Q: A phenylalanine on a target loop, ringed by binder side chains, is the landmark of this site. The target is a TIGR01244 family phosphatase from Betaproteobacteria, and the binder is a nanobody, numbered sequentially rather than by an antibody scheme.

Target: MNFPHRWLTEKLAIAGQITPNELAEIEQAGIKSVICNRPDGEGGHQQPTAEELRAAAAALNIQFAYLPISPFGGTPAQAIQLGNLMESMPAPMLVFCASGGRSMGLIGLASQLGHKLPT

Starting nanobody: EVQLVESGGGLVQPGRSLTLSCAASGFTVSDYTMGWYRQAPGKQRELVAAINGDGTYYADSVKGRFTISRDNAKNSIYLQMNSLRPEDTALYYCAAANDSPFRTSVYWGQGTQVTVSS

Computed backbone of the complex, before any changes:
């Protein structure tokens, strides 16, 4: 994938903001699920909406979940929701926000709360 | 050292207005995502408004009544609160987030009290 990303496990990656066009690269990398942690409108006019990304993912048979978290961090309840999504959605998966930082923090909290990461 | 200092809270009657201020030091507010949280007694802290670049966010409960703004010359953000209601009563916190690749750091102010009562 030609956009900035980091694999946390063999089956779990994080990234910053992705575009609809980058979903083709995500599909070619074998990723089956994408989870969006970035609220719509946060980055202004240049930010793709979750609905645009959902449509592009659906066209490639990539499952898509929208779990927006505050730019100031997620809650324990949201970490539980993310843990449940990571357990139920097909791996490998990509979790993203503006820079990947919030997504990584929420994954860490989900792990601390006892959720298993895709491996 | 990063510091956020809120001011402008007080006791006001329903339907009136207040402006909250947050003065930042140790960083430049235009480089950070800035925002306001509130916490009423016995409730969870909730995000009220945020600003980053030309992007803004508002909670549904405050849309059309509250406006977040930034003054880069004063290194400050503001929350204009119009048409105040008793349910807006809370401790209001300023927050700042620095978003680097794969890392987010968050800083909080001490809060300023807003009480809306007859």
């Amino acid at each position: 994938m030609n956009f900035p990303h980091r694999w946390l496990t063999e089956k779990l990656a994080i990234a910053g903001q992705i575009t609809p066009n980058e979903l083709a690269e995500i599909e070619q990398a074998g990723i089956k699920s994408v989870i969006c942690n970035r609220p719509d409108g946060e980055g202004g006019h240049q930010q793709p909406t979750a609905e645009e990304l959902r449509a592009a993912a659906a066209a490639l048979n990539i499952q898509f979940a929208y779990l927006p978290i505050s730019p100031f961090g997620g809650t324990p309840a949201q970490a539980i929701q993310l843990g449940n999504l990571m357990e139920s959605m097909p791996a490998p998966m990509l979790v993203f926000c503006a820079s990947g930082g919030r997504s990584m923090g929420l994954i860490g909290l989900a792990s601390q709360l006892g959720h298993k990461l895709p491996t | 050292e990063v510091q956020l200092v809120e001011s402008g809270g007080g006791l006001v009657q329903p339907g009136r207005s207040l402006t909250l201020s947050c003065a930042a030091s140790g960083f430049t507010v235009s480089d950070y995502t800035m925002g306001w949280y509130r916490q009423a007694p016995g409730k969870q802290r909730e995000l009220v408004a945020a600003i980053n670049g030309d992007g803004t966010y508002y909670a549904d409960s405050v849309k059309g009544r509250f406006t977040i703004s930034r003054d880069n010359a004063k290194n400050s953000i503001y929350l204009q609160m119009n048409s105040l209601r008793p349910e807006d009563t809370a401790l209001y916190y300023c927050a700042a987030a620095n978003d680097s690749p794969f890392r987010t750091s968050v800083y909080w102010g001490q809060g300023t009290q807003v009480t809306v009562s007859s």

How do they meet?

A: The structures, and whether each mutation helps or hurts binding, are computed predictions that no measurement has confirmed. That phenylalanine is target F72, surrounded by the binder's T33 in CDR1, Y37 and L47 in the framework, and A95, A97 and V106 in CDR3. CDR3 also runs past target S99 and R102, while CDR2 lies near the target's G41 to G44 loop. Each step mutates the baseline, the best nanobody so far.

Q: Step 1 is F102→Y, in CDR3. What does the phenylalanine touch?

A: It rests against target P4, H5, R6 and I14, and shares a backbone hydrogen bond with target S99. With tyrosine, predicted affinity falls. No reliable pose emerges, but the added hydroxyl may be awkward to bury in that patch.

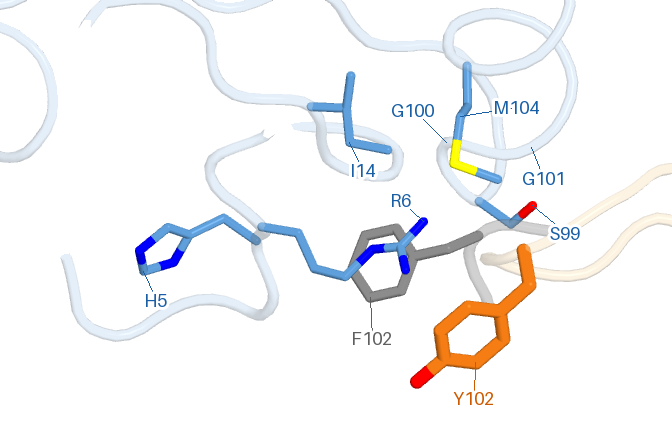
F102→Y near target H5, R6, I14 and S99, with the old side chain gray, the new one orange and target residues blue. Each close-up shows one of several predicted models, with close polar atoms joined by dashes; the text counts only contacts that most of the models share.

Q: What about G35→D/T104→S?

A: Binder G35 grazes target F72, while binder T104 leans on target R102 and hydrogen-bonds to its backbone. The pair comes out far behind in the prediction, with no dependable pose. A charge beside the aromatic ring could be costly, though the loss of threonine's methyl may also matter.

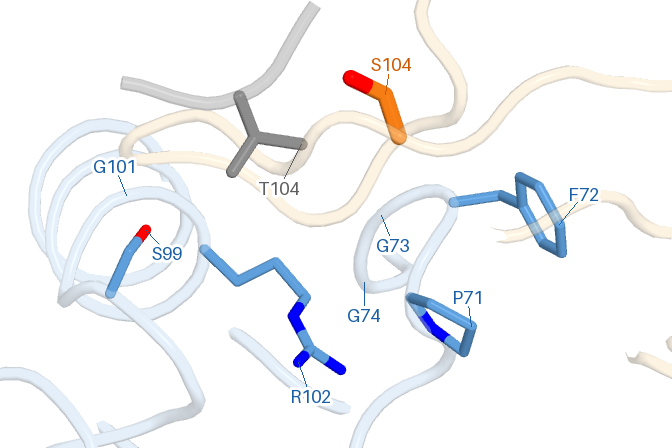
T104→S, laid onto the baseline pose, near target F72, G101 and R102.

Q: How does G55→L/T56→Q/S100→L fare?

A: In CDR2, G55 skims target G41, E42 and G44, and T56 skims target G41. Binder S100 makes a backbone hydrogen bond to target S99. Predicted affinity is about unchanged, so the baseline stays. Binder L55 settles against target G43 and G44, Q56 finds no lasting partner, and L100 keeps the bond, which plausibly needs no serine side chain.

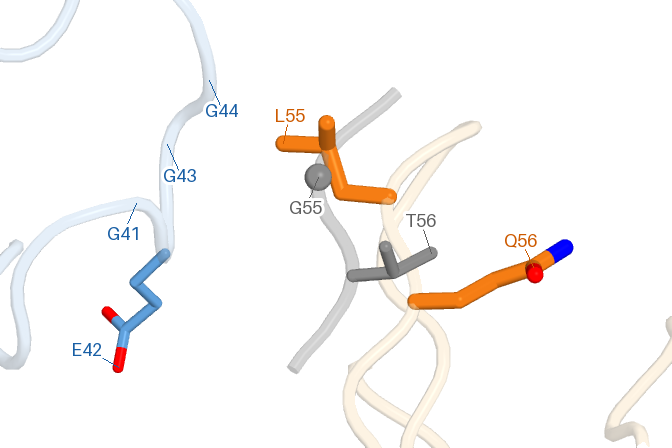
G55→L/T56→Q beside target G41, E42, G43 and G44.

Q: And F102→Q?

A: This removes the ring lying on target P4, H5, R6 and I14, and is predicted to weaken binding greatly. The complex cannot be modelled with confidence. Polar glutamine probably leaves that patch without a hydrophobic partner.

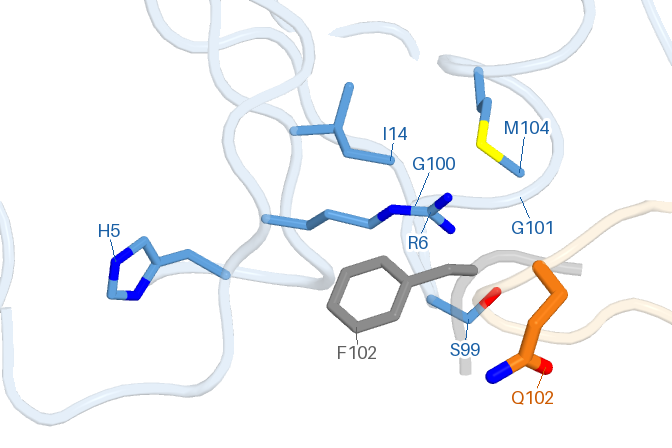
F102→Q near target H5, R6, I14 and S99.

Q: Step 5 is T56→I/A95→S. What happens?

A: Binder T56 only brushes target G41, whereas binder A95 sits against target F72. Predicted affinity falls sharply, and no trustworthy pose results. A hydroxyl in the nonpolar lining around the ring is a reasonable suspect, but the mutations are not separated.

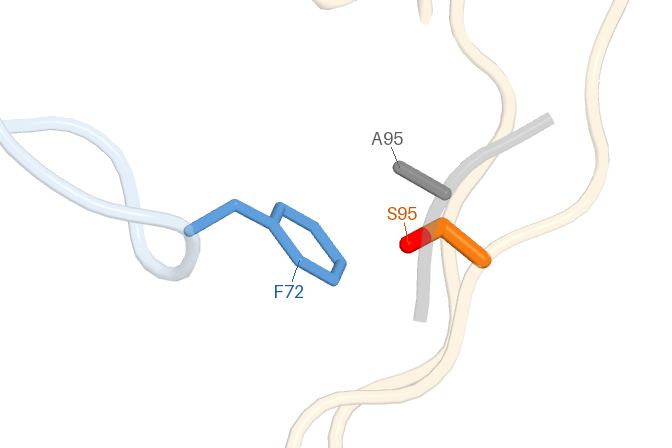
A95→S beside target F72.

Q: What comes of Y57→N/D99→E?

A: Binder Y57, in CDR2, has no stable contact, and binder D99 hydrogen-bonds to target S99. The pair is expected to enhance affinity and becomes the baseline. Binder N57 lightly touches target P39, and binder E99 forms a salt bridge with target R102, despite lying near the like charge of target E42. Glutamate's extra reach may be what brings it to the arginine, though N57 could contribute.

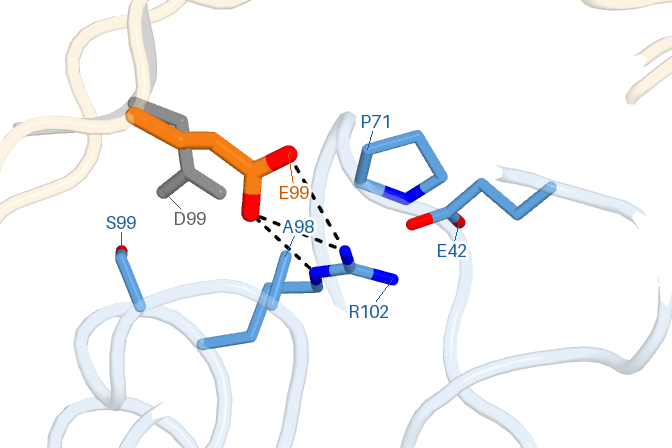
D99→E among target E42, S99 and R102.

Q: What does S100→N do by itself?

A: It replaces the serine whose backbone bonds to target S99, and is expected to reduce affinity substantially. There is no convincing pose. Leucine is tolerated here in step 3, so size alone is an unlikely cause, and the contacts leave the loss unexplained.

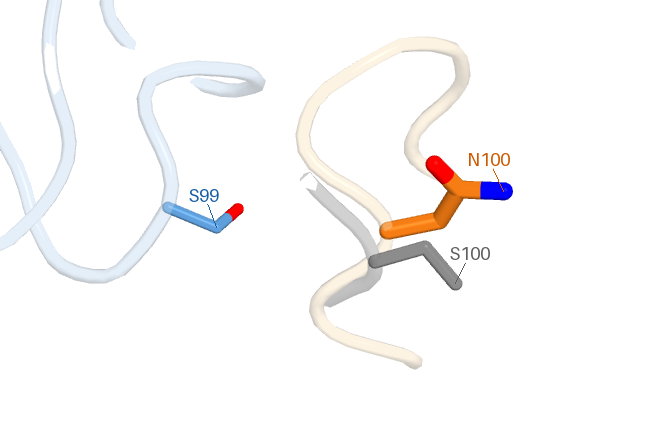
S100→N, laid onto the baseline pose, beside target S99.

Q: Step 8 is N52→H/E99→Q. Where does that lead?

A: Binder N52, in CDR2, sits at the fringe of target R38, E42 and G43, while binder E99 pairs with target R102. The variant comes out behind in the prediction. Binder H52 grazes target E42 and G43, and Q99 has a hydrogen bond in place of the salt bridge. The charge pair may be worth more than relief from target E42, although histidine could share the blame.

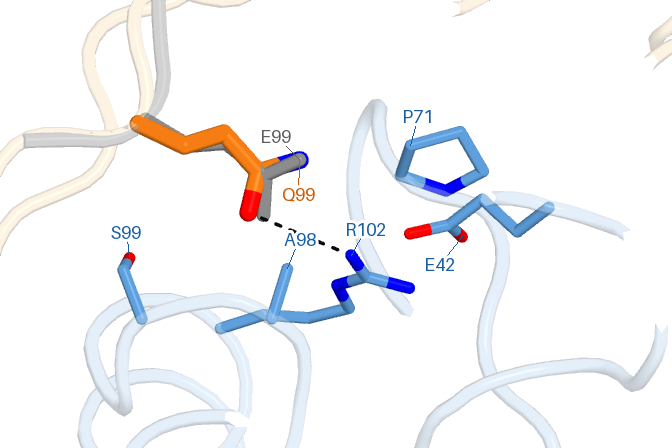
E99→Q among target E42, S99 and R102.

Q: How about A95→W/A96→V?

A: Binder A95 presses on target F72, and its neighbour A96 just reaches the same ring. Predicted affinity falls steeply. No pose is reliable, but the larger side chains probably crowd the space that the ring occupies.

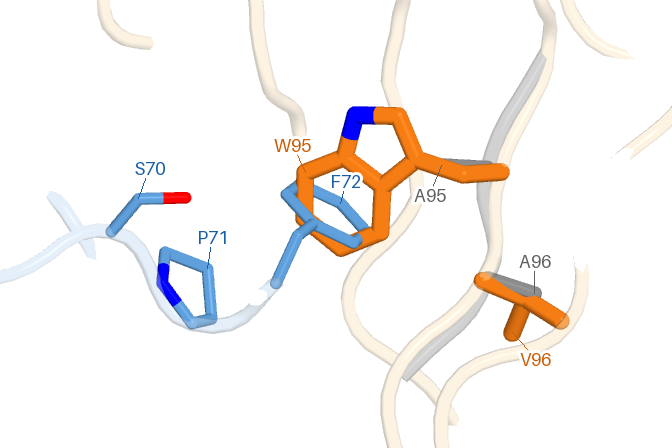
A95→W/A96→V, laid onto the baseline pose, near target S70, P71 and F72.

Q: And N52→Q/G55→N, both in CDR2?

A: Binder N52 lightly touches target R38, E42 and G43, as binder G55 does target G41 through G44. This pair comes out ahead in the prediction and is carried forward. The new residues keep the same faint contacts, and binder T104 gains packing against target G101. Those small differences do not clearly explain the gain.

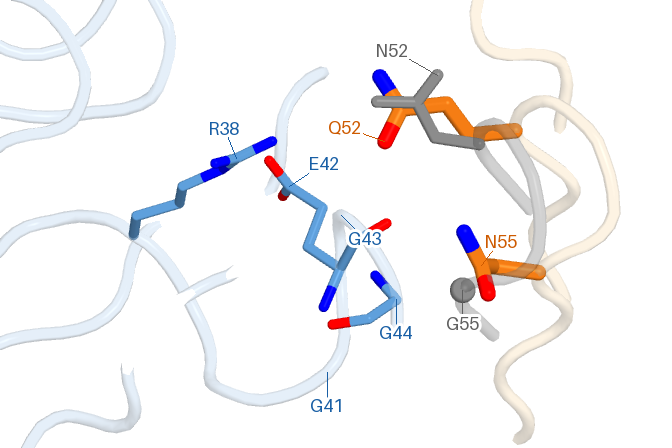
N52→Q/G55→N near target R38 and G41 through G44.

Q: Step 11 combines S100→N/T104→L. What is the result?

A: Binder S100 has its backbone bond to target S99, and binder T104 rests on target G101 while bonding to the backbone of target R102. The combination is predicted to weaken binding greatly. Binder N100 keeps its bond, and L104 lies against target G101 and R102 without threonine's hydrogen bond. Binder E99 gains bonds to target S99 and G101, but binder W108 loses its packing on target F72. Asparagine is the likelier culprit, given step 7.

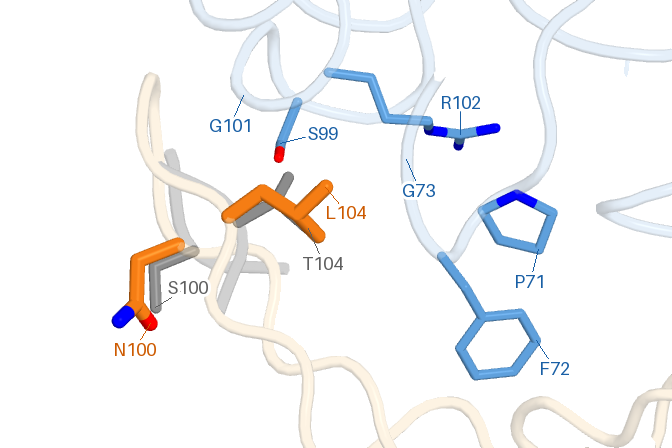
S100→N/T104→L near target F72, S99, G101 and R102.

Q: What about P101→L/F102→Q/T104→L?

A: Binder P101 hardly reaches target S99, binder F102 covers the patch around target I14, and binder T104 meets target G101 and R102. Predicted affinity rises, and all three mutations enter the baseline. Binder L101 now covers target P4, H5, R6, I14 and A15, with backbone hydrogen bonds to target R6 and S99. Binder Q102 merely brushes target R6 and M104, and binder L104 lies on target G101 and R102. L101 appears to inherit the phenylalanine's job, which would explain why glutamine is tolerated here but not in step 4.

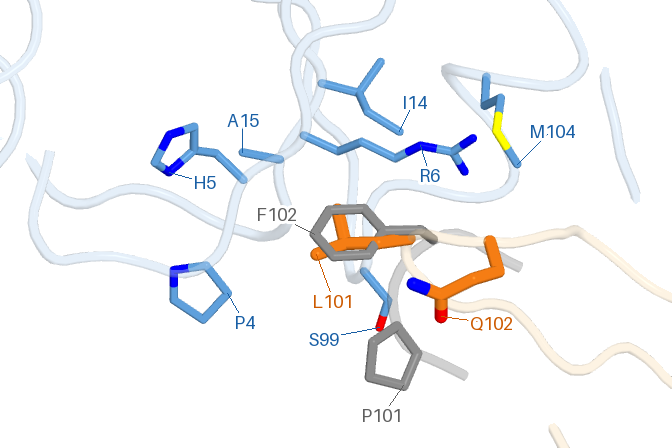
P101→L/F102→Q near target P4, H5, R6, I14 and A15.

Q: What follows from N55→A?

A: In this baseline, binder N55 rests against target G43. Alanine is predicted to strengthen binding, and it is kept. It holds the same contact, while binder Q52 now hydrogen-bonds to target R38 and E42 and lies against the latter. The smaller side chain may let CDR2 settle more favorably on the target loop.

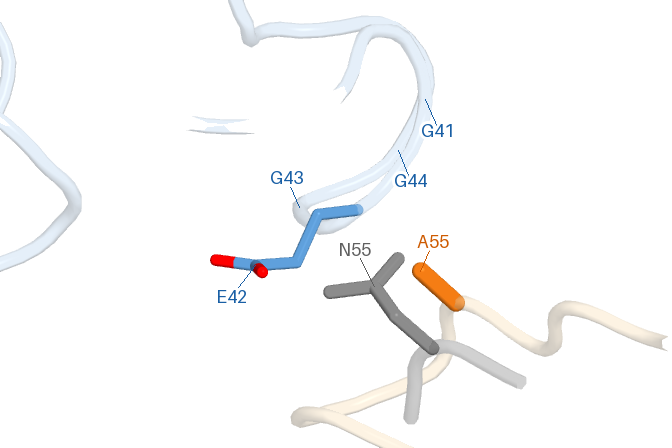
N55→A beside target G41, E42, G43 and G44.

Q: Step 14 is Q52→D/Q102→F/L104→T. How does it compare?

A: Binder Q52 bonds to target R38 and E42, binder Q102 skims target R6 and M104, and binder L104 contacts target G101 and R102. The variant comes out far behind in the prediction. Binder D52 loses those bonds and only grazes target E42. Binder F102 returns to target H5, R6 and I14, and T104 regains its bond to the backbone of target R102. Aspartate may be repelled by target E42, and binder F102 may compete with L101, but neither effect is isolated.

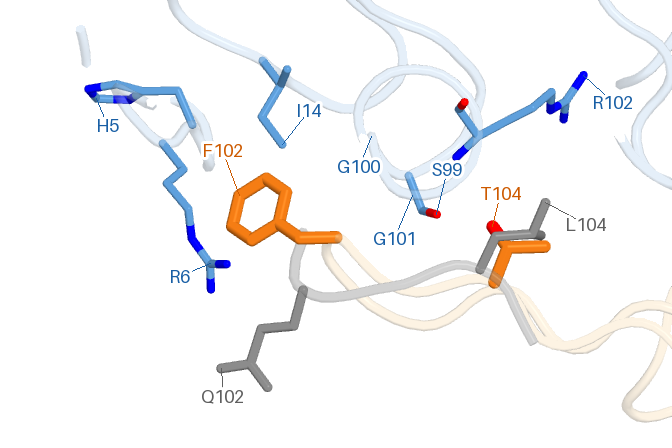
Q102→F/L104→T near target H5, R6, I14 and R102.

Q: And S100→T/Q102→L?

A: Binder S100 now shares a backbone hydrogen bond with target G101, and binder Q102 sits at the edge of target R6 and M104. The prediction is about level, so the baseline stands. Binder T100 keeps the bond and L102 leans on target R6. Binder L101 gains a backbone bond to target G101 but loses its bond to target R6 and its packing on target P4. The gains and losses may simply cancel.

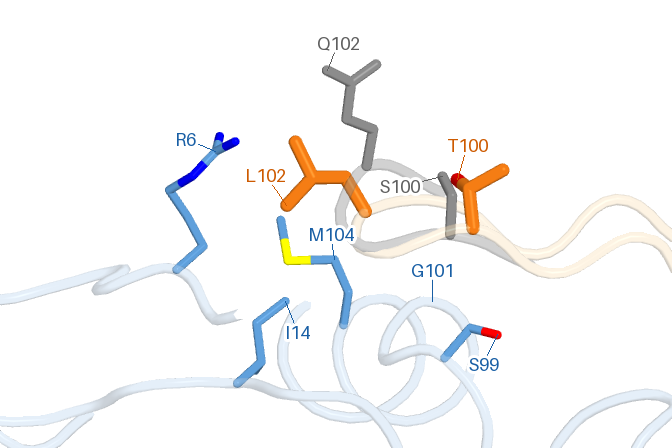
S100→T/Q102→L near target R6, S99, G101 and M104.

Q: What does G35→H/A97→W do?

A: Both positions face target F72, G35 loosely and A97 closely. The pair is expected to reduce affinity by a large margin, and it yields no credible pose. The bulky rings probably fill the hollow that the target's phenylalanine needs.

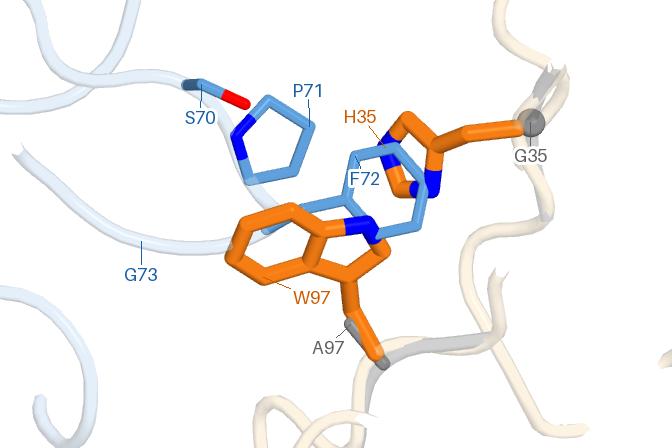
G35→H/A97→W, laid onto the baseline pose, near target P71, F72 and G73.

Q: How does A96→D/S100→T/V106→P turn out?

A: Binder A96 brushes target F72, binder V106 sits firmly against it, and binder S100 bonds to the backbone of target G101. Predicted affinity falls a long way, with the pose left uncertain. Threonine is tolerated in step 15, so suspicion rests on the new charge or on proline distorting CDR3.

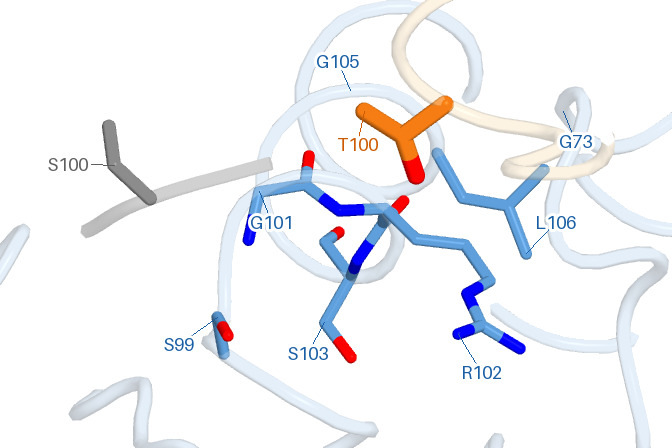
S100→T, laid onto the baseline pose, near target S99, G101 and R102.

Q: Which design is best overall?

A: The baseline from step 13, which comes out far ahead of the start in the prediction and has a confidently modelled interface. It carries N52→Q/G55→A/Y57→N/D99→E/P101→L/F102→Q/T104→L.

Its sequence: EVQLVESGGGLVQPGRSLTLSCAASGFTVSDYTMGWYRQAPGKQRELVAAIQGDATNYADSVKGRFTISRDNAKNSIYLQMNSLRPEDTALYYCAAANESLQRLSVYWGQGTQVTVSS

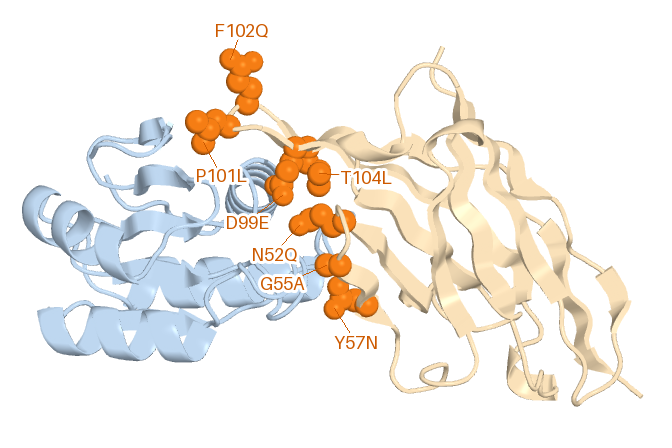
The whole final complex, with the target pale blue, the binder pale orange and side chains that differ from the start as orange spheres.

Q: So what does this target want from a binder?

A: The predictions favor a largely nonpolar hollow for target F72, lined by binder T33, Y37, L47 and V106, with Y37 also hydrogen-bonding to target S70. Small residues at binder positions 35, 95, 96 and 97 seem to keep it open.

In CDR3, they favor one hydrophobic side chain on the patch around target R6 and I14, supplied by L101 in the best design, where position 102 can then be polar. They also favor glutamate at binder position 99, pairing with target R102 and bonding to the nearby target backbone, with binder L104 packed alongside. In CDR2, the favored arrangement is a neutral Q52 bonding to target R38 and E42, a small A55 against target G43, and N57 bonding to the backbone of target G41.

The predictions argue against added bulk or polarity around target F72, asparagine at binder position 100, and leaving the patch around target I14 with only a polar partner. An acid at binder position 52 is also suspect. Many of these mutations come in groups, so their individual roles remain inferences.